Substitutions in a minibinder against dethiobiotin synthetase BioD

Target, the ATP-dependent dethiobiotin synthetase BioD from Gammaproteobacteria (possibly one domain of it): MVYFIAGTDTDSGKTLVASSLLHLASKQGTTLGVKPIASGCEQTPAGLRNSDALALMAESNLNLNYDRVNPFAFAPAIAPHIAAKQVGISLNADLVSAHLKTLPLNEVDFALVKAPVAGDCR

Starting design, a 69-residue minibinder: MEDLRELMRRAERGEPVINPIETKNSPEIFRLVRSFIRELERVKNASREEKIKVFEKYGVDYDRLFNYQ

Predicted starting complex, target first:
Amino acid sequence: MVYFIAGTDTDSGKTLVASSLLHLASKQGTTLGVKPIASGCEQTPAGLRNSDALALMAESNLNLNYDRVNPFAFAPAIAPHIAAKQVGISLNADLVSAHLKTLPLNEVDFALVKAPVAGDCR
Amino acid sequence: MEDLRELMRRAERGEPVINPIETKNSPEIFRLVRSFIRELERVKNASREEKIKVFEKYGVDYDRLFNYQ
């Protein structure tokens, strides 16, 4: 089963709901949570990191590299499509869905995709 | 995965989306997830204590998961 969640990141209930679904499903089978797009990411020695993406990874029992979970990570805390243009990327549904097709979303018992909505700066 | 593309397009247009892309290979997980979401919707405007009771009913540690925020 694949679950798609989109909403504002300022609604902290979305992260809680998403991580709770993964936690609950992990008791019964294999799980994978991904956040393909994030702006306002924190710079670390390992690269840009998003706290929601890290939370989804922590509650997933199938481990993927961070860059497979969050391939479109941007440092500025602005709308993701604007942040992407600043680095020469035209962010759209076709690009993101092409990445998602490379992931084992249909191979796990429960998969979750968390995405921002247009106008969301985070 | 064509459904994922359409769901991404809805998100691009500013639509909030909480949708399953259902498979038949995990019926117990599907029932459990739907039941939990229905309970969360029931208590969405309730007190924090009532929300915690829903999490506890499903064996989900509210405090640990809340700390991700």
């Amino acid at each position: 089963m694949v679950y798609f969640i989109a909403g504002t990141d300022t609604d902290s209930g979305k992260t809680l709901v998403a991580s709770s679904l993964l936690h609950l499903a992990s008791k019964q089978g294999t799980t994978l949570g991904v956040k393909p797009i994030a702006s306002g990411c924190e710079q670390t020695p390992a690269g840009l990191r998003n706290s929601d993406a890290l939370a989804l990874m922590a509650e997933s029992n199938l481990n993927l590299n961070y860059d497979r979970v969050n391939p479109f990570a941007f440092a500025p805390a602005i709308a993701p499509h604007i942040a992407a243009k600043q680095v020469g990327i035209s962010l759209n549904a076709d690009l993101v869905s092409a990445h998602l097709k490379t992931l084992p979303l249909n191979e796990v018992d429960f998969a979750l995709v968390k995405a921002p909505v247009a106008g969301d700066c985070r | 995965m064509e459904d994922l593309r359409e769901l991404m397009r809805r998100a691009e247009r500013g639509e909030p989306v909480i949708n399953p892309i259902e498979t038949k290979n995990s019926p117990e997980i599907f029932r459990l997830v739907r039941s939990f979401i229905r309970e969360l919707e029931r208590v969405k405007n309730a007190s924090r204590e009532e929300k915690i009771k829903v999490f506890e009913k499903y064996g989900v540690d509210y405090d640990r998961l809340f700390n991700y925020q």

The site had two main regions. The binder's first helix lay against target Phe4, Ala93, Val96, Leu100 and Ala115, and the following loop made backbone hydrogen bonds along the target's N-terminal strand. The other three binder helices gathered around the target helix bearing Leu16, Ser20, His23 and Leu24, with the last also reaching target Glu59.

All structures were computed, and every effect on binding was judged from a prediction model's assessment of the interface, not measured. Each candidate carried binder substitutions made on the working design, the best sequence up to that point, and was compared with it.

1. Met1→Gln was predicted to be neutral. The binder's terminal methionine had rested against target Lys101 and Leu105, whereas glutamine only grazed Lys101. That nonpolar contact apparently contributed little, and the starting sequence remained the working design.

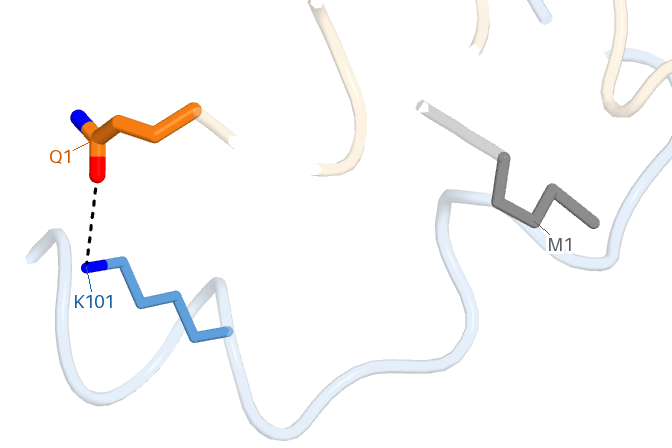
Met1→Gln beside target Lys101, with the old binder laid onto the new pose; close-ups show the old side chain in gray, the new in orange and target residues in blue. Each close-up shows one of several predicted models, with close polar atoms joined by dashes; some don't hold up in repeat predictions, and the text doesn't count them.

2. Pro16→Val + Phe55→His was disfavored by the calculation. Valine in the binder loop gained contact with target Gly7, but histidine in helix 3 largely lost the phenylalanine's packing against target Leu16 and Ser20. A smaller, more polar ring may have suited that surface poorly, although removing proline could also have loosened the loop. Neither was kept.

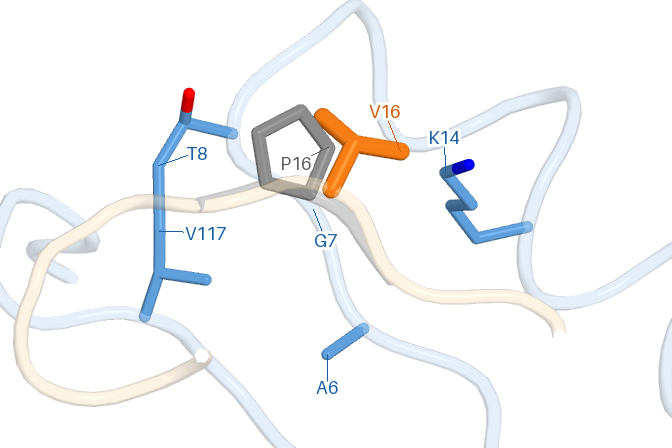
Pro16→Val with target Ala6, Gly7, Thr8, Lys14 and Val117.

3. Met1→Gln + Arg5→Glu left predicted affinity about the same and was not adopted. Binder Gln1 touched target Lys101. In helix 1, Arg5 had formed a salt bridge with target Asp94 while sitting near the like-charged Lys101; glutamate contacted target Ser97 and sat near the like-charged Asp94. Relief of one repulsion may have partly offset the new one and the lost bridge.

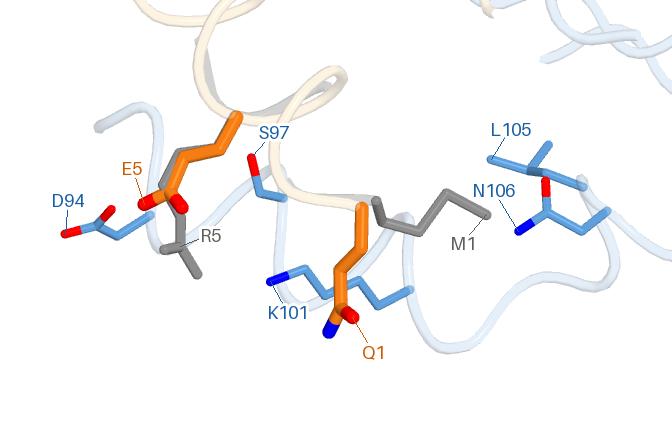
Met1→Gln + Arg5→Glu with target Asp94, Ser97, Lys101 and Leu105.

4. For Glu15→Trp, the predicted effect was negative, and the candidate was dropped. The loop glutamate had only brushed target Ala6 and Val117, and tryptophan likewise made only marginal contact with Val117. The large ring found no pocket, but the contacts did not explain the decline.

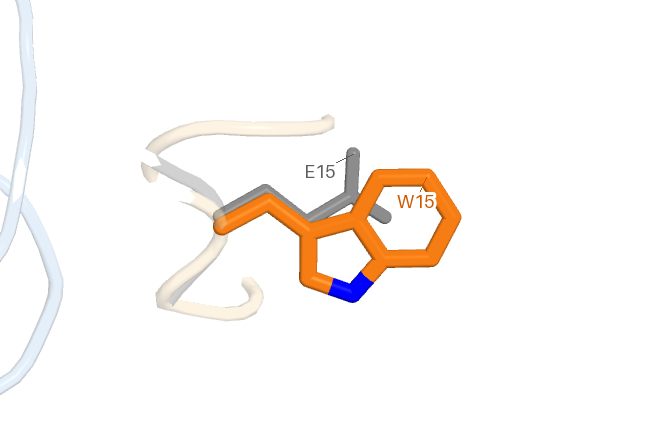
Glu15→Trp, with no target residue close enough to be drawn.

5. Leu7→Asn + Leu65→Met was predicted to be beneficial and became the working design. Both positions kept their partners: target Phe4 for residue 7 in helix 1, and target Ser19, Ser20, His23 and Glu59 for residue 65 in helix 4. Among shifts elsewhere, binder Gln69 reached target Leu16 and binder Phe36 left target Leu21. Flexible methionine may have fitted better than branched leucine, but neither substitution was tested alone.

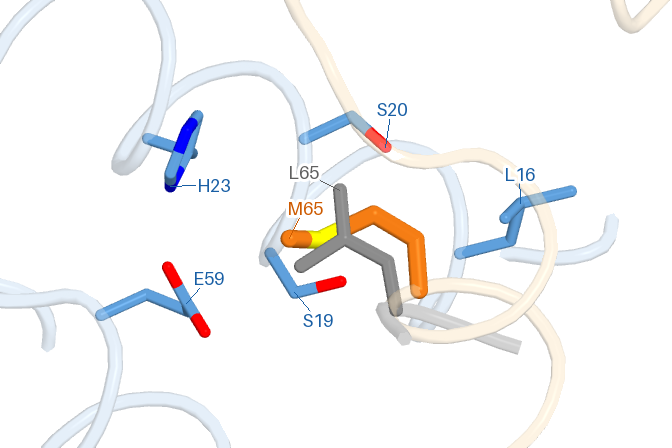
Leu65→Met with target Leu16, Ser19, Ser20, His23 and Glu59.

6. Asn19→Asp + Ile29→Val had no clear predicted effect and was not kept. Loop residue 19 still hydrogen-bonded to target Phe4 through the backbone, which either side chain allowed. In helix 2, the shorter valine retained target Gln28 and Asp109 but lost Phe110, apparently at little cost.

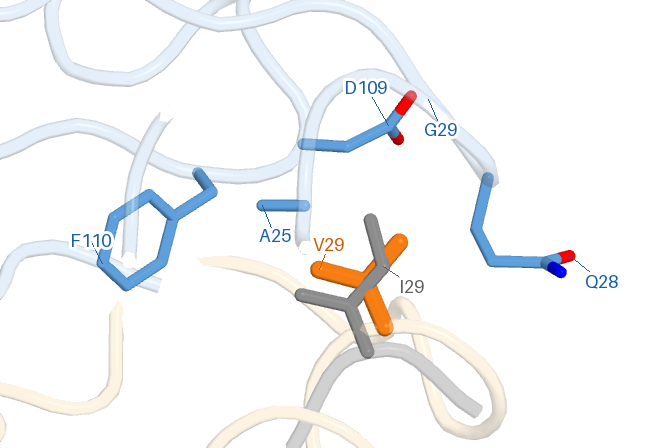
Ile29→Val with target Ala25, Gln28, Asp109 and Phe110.

7. Pro20→Ile + Ile29→Val was predicted to be neutral. Unlike proline, isoleucine has a backbone NH, and this loop residue gained a backbone hydrogen bond with target Tyr3, plus contacts with target Ile5 and Phe110. Binder Val29 lay against target Ala25, Gln28 and Phe110. Losses along helix 1, including binder Met8's contact with target Phe4, may have cancelled the gains. The working design stood.

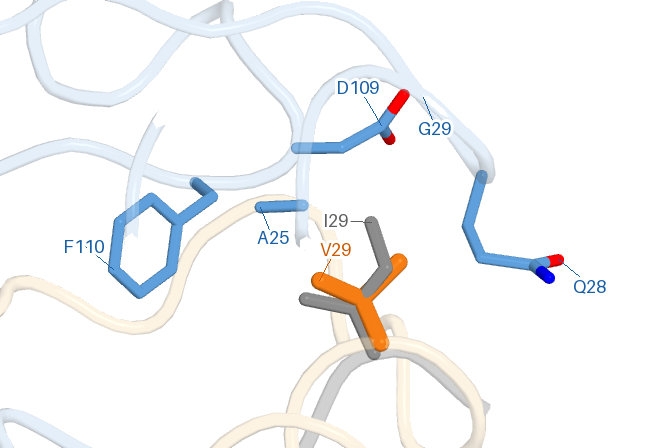
Ile29→Val among target Ala25, Gln28, Gly29, Asp109 and Phe110.

8. Asn7→Trp was neither favored nor disfavored by the calculation. Tryptophan lay against target Phe4, as asparagine had, and found no further partner. Extra nonpolar bulk seemed to offer little at this helix 1 position, and asparagine stayed.

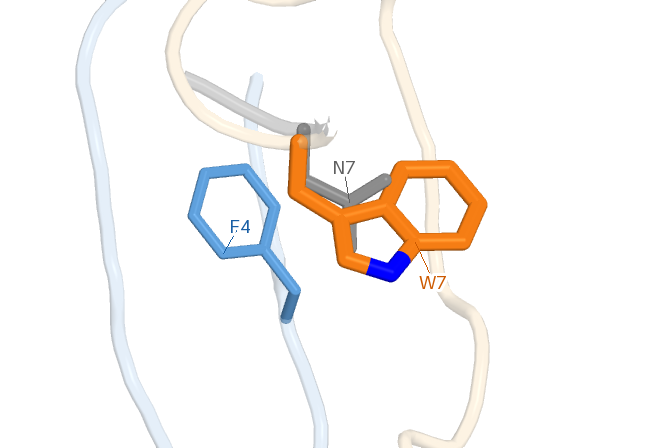
Asn7→Trp beside target Phe4.

9. With Asn7→Gln + Phe30→Leu, predicted affinity was essentially unchanged. Glutamine lost steady contact with target Phe4, and leucine in helix 2 scarcely reached target Met1, where phenylalanine had packed. Neither contact appeared essential, and the pair was not carried forward.

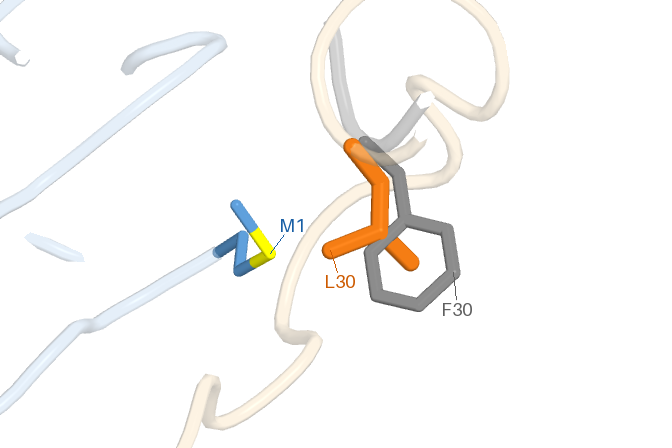
Phe30→Leu beside target Met1.

10. Met8→Trp increased predicted affinity and entered the working design. Methionine in helix 1 had contacted target Phe4, Ala93, Val96 and Ala115. Tryptophan gave up Phe4 but kept the others and extended to target Pro36, Ile37, Val113 and Pro116. Its broad ring probably filled this hydrophobic pocket more completely, outweighing the loss of binder Arg9's salt bridge to target Asp94 and binder Ala11's backbone hydrogen bond to target Ala118.

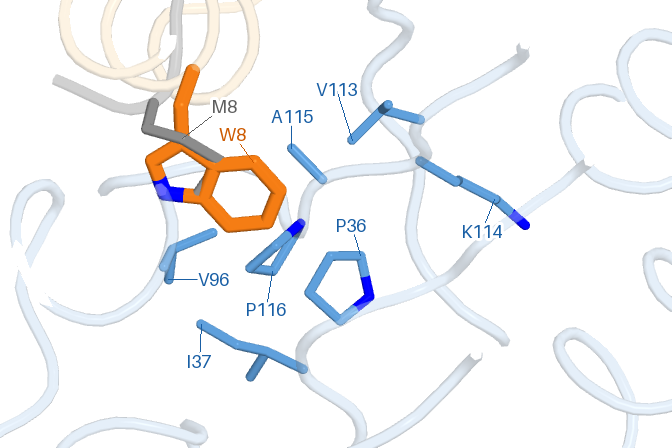
Met8→Trp with target Pro36, Ile37, Val96, Val113, Ala115 and Pro116.

11. Met65→Glu was predicted to be strongly deleterious and was rejected. Methionine had nestled among target Ser19, Ser20, His23 and Glu59, whereas glutamate kept only a glancing contact with His23. Nearby, binder Tyr68 lost its hydrogen bond to Glu59 and its contact with Ser19. A carboxylate is costly to bury and would repel Glu59, which plausibly displaced helix 4 from a site that had accepted leucine and methionine.

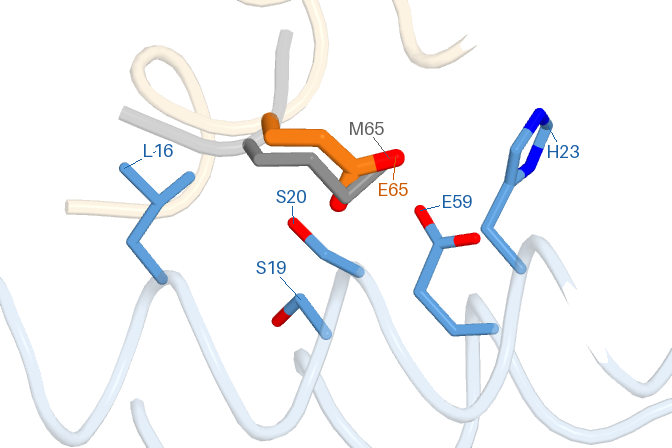
Met65→Glu with target Leu16, Ser19, Ser20, His23 and Glu59.

12. Gly14→Leu + Arg64→Met decreased predicted affinity and was set aside. Leucine gained contacts with target Val117 and Ala118, where the loop glycine had merely skimmed target Ala6. In helix 4, methionine lost the arginine's salt bridge to target Glu59 and found no lasting partner. The lost bridge, strain from replacing a flexible glycine, or both could have been responsible.

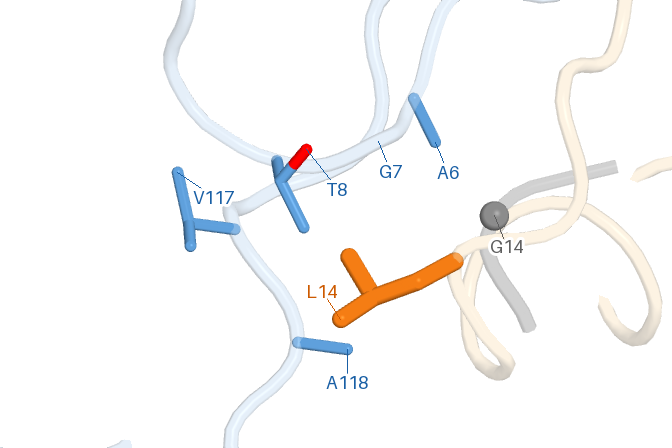
Gly14→Leu with target Ala6, Gly7, Thr8, Val117 and Ala118.

13. Trp8→Val + Tyr68→Ser had a negative predicted effect, so both aromatic residues stayed. Valine reached only target Ala93 and Val96, leaving much of the pocket empty. In helix 4, serine hardly reached target Ala55, whereas tyrosine had covered target Ser19, Ala55 and Ala58 and hydrogen-bonded to Glu59. Both truncations probably cost packing, though their shares could not be separated.

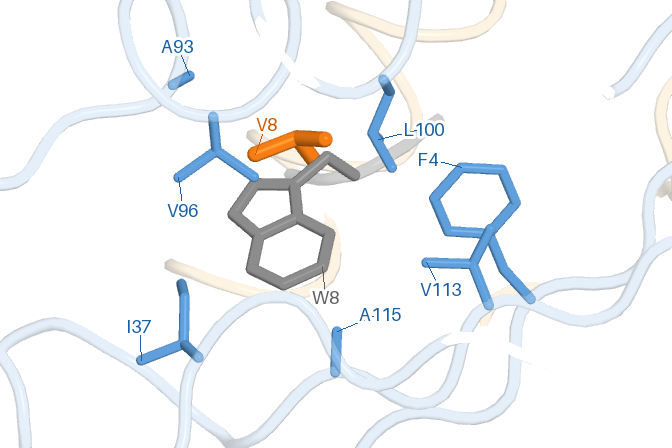
Trp8→Val with target Phe4, Ile37, Ala93, Val96, Val113 and Ala115.

14. Ile18→Val + Phe30→Tyr was favored by the calculation, and both were carried forward. Valine in the loop lost the isoleucine's contacts with target Met1 and Tyr3, while tyrosine in helix 2 stayed against Met1. Among changes elsewhere, binder Asn19 met target Tyr3 and binder Arg9 regained its bridge to target Asp94. Contacts at the substituted positions did not explain the gain, which may have reflected a wider resettling of the binder.

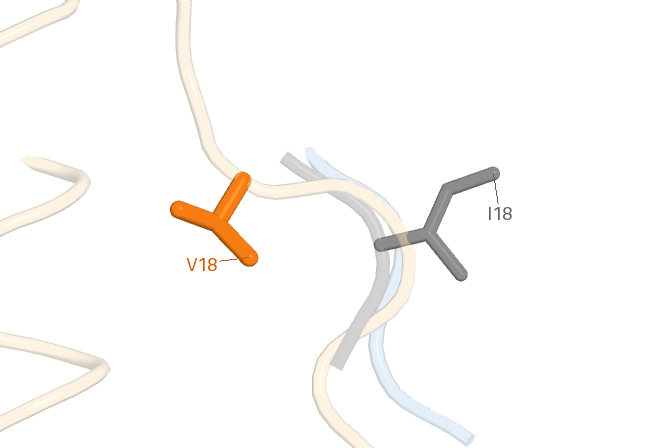
Ile18→Val, with the old binder laid onto the new pose and no target residue close enough to be drawn.

15. Arg9→Gln + Phe66→Asp was predicted to be neutral and was not adopted. Glutamine in helix 1 stayed against target Ala93 but lost the salt bridge to target Asp94. Aspartate in helix 4 gave up most of the phenylalanine's contact with target Leu16. Both interactions seemed dispensable in this setting.

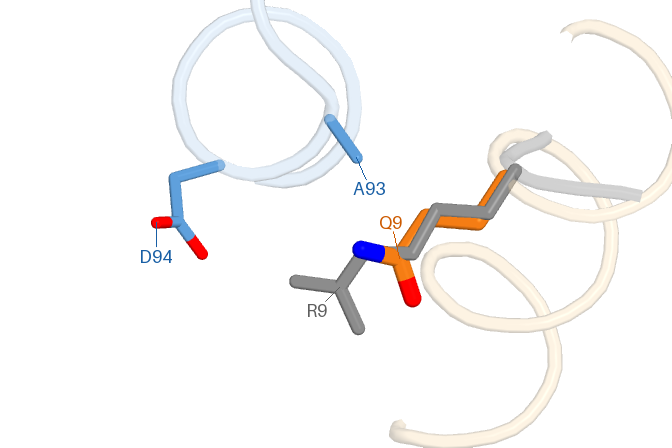
Arg9→Gln with target Ala93 and Asp94.

16. For Ser26→Phe + Glu28→Arg, predicted affinity decreased, and neither was kept. Arginine in helix 2 gained a hydrogen bond to target Gln28, which glutamate had only grazed. Phenylalanine still touched target Asp109 but lost the loop serine's hydrogen bond to it, and binder Lys24 also lost its packing there. Replacing a small hydrogen-bond donor with a bulky nonpolar ring beside a carboxylate may have outweighed the new bond.

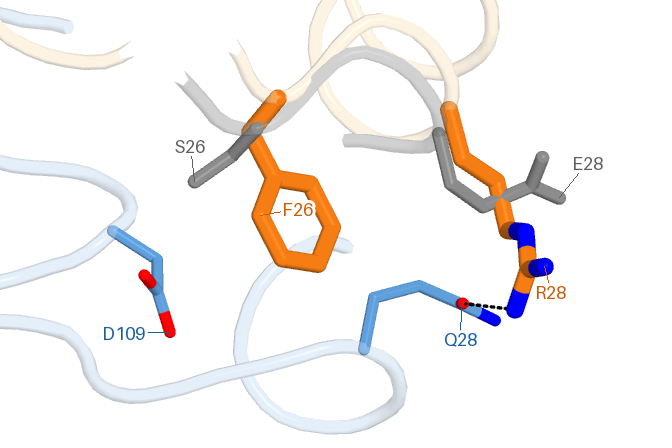
Ser26→Phe + Glu28→Arg with target Gln28 and Asp109.

The best design overall was candidate 14, which carried Leu7→Asn + Met8→Trp + Ile18→Val + Phe30→Tyr + Leu65→Met. The calculation favored it over the start by a large margin and modelled its interface with confidence.

Final design: MEDLRENWRRAERGEPVVNPIETKNSPEIYRLVRSFIRELERVKNASREEKIKVFEKYGVDYDRMFNYQ

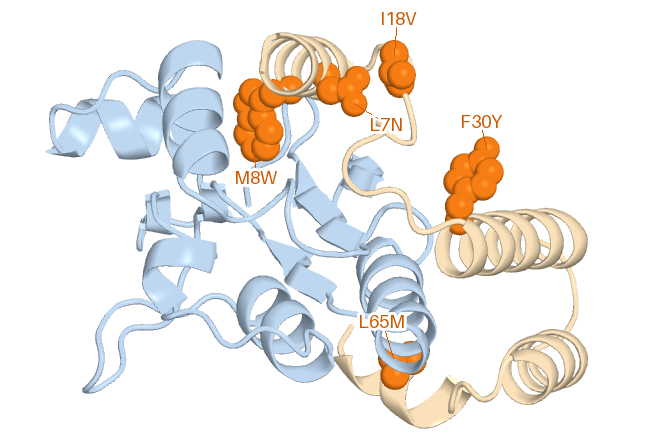
The whole final complex, with the target in pale blue, the binder in pale orange and side chains that differ from the start as orange spheres.

The predictions favored a binder with two nonpolar anchors, each supported by a single substitution. Position 8 did best with a large aromatic side chain, tryptophan, in the pocket lined by target Pro36, Ile37, Val96, Val113 and Pro116. Position 65 suited an uncharged side chain such as methionine beside target His23 and Glu59. Between the anchors, binder Asn19 and Ile21 hydrogen-bonded to the target's first strand, while binder Phe36, Ile37 and Leu40 covered target Val17, Leu21 and Leu24, although those three binder residues were never varied. Paired substitutions gave less certain support for keeping aromatic residues at binder positions 55 and 68, a small hydrogen-bond donor at 26 and a positive charge at 64.

The predictions argued most strongly against an acidic residue at binder position 65. They also disfavored tryptophan at loop position 15 and shrinking residues 8 and 68 together. Binder positions 1, 5, 7, 9, 29 and 66 tolerated the changes tried, and filling the hydrophobic pocket appeared to matter more for predicted affinity than preserving either salt bridge to target Asp94.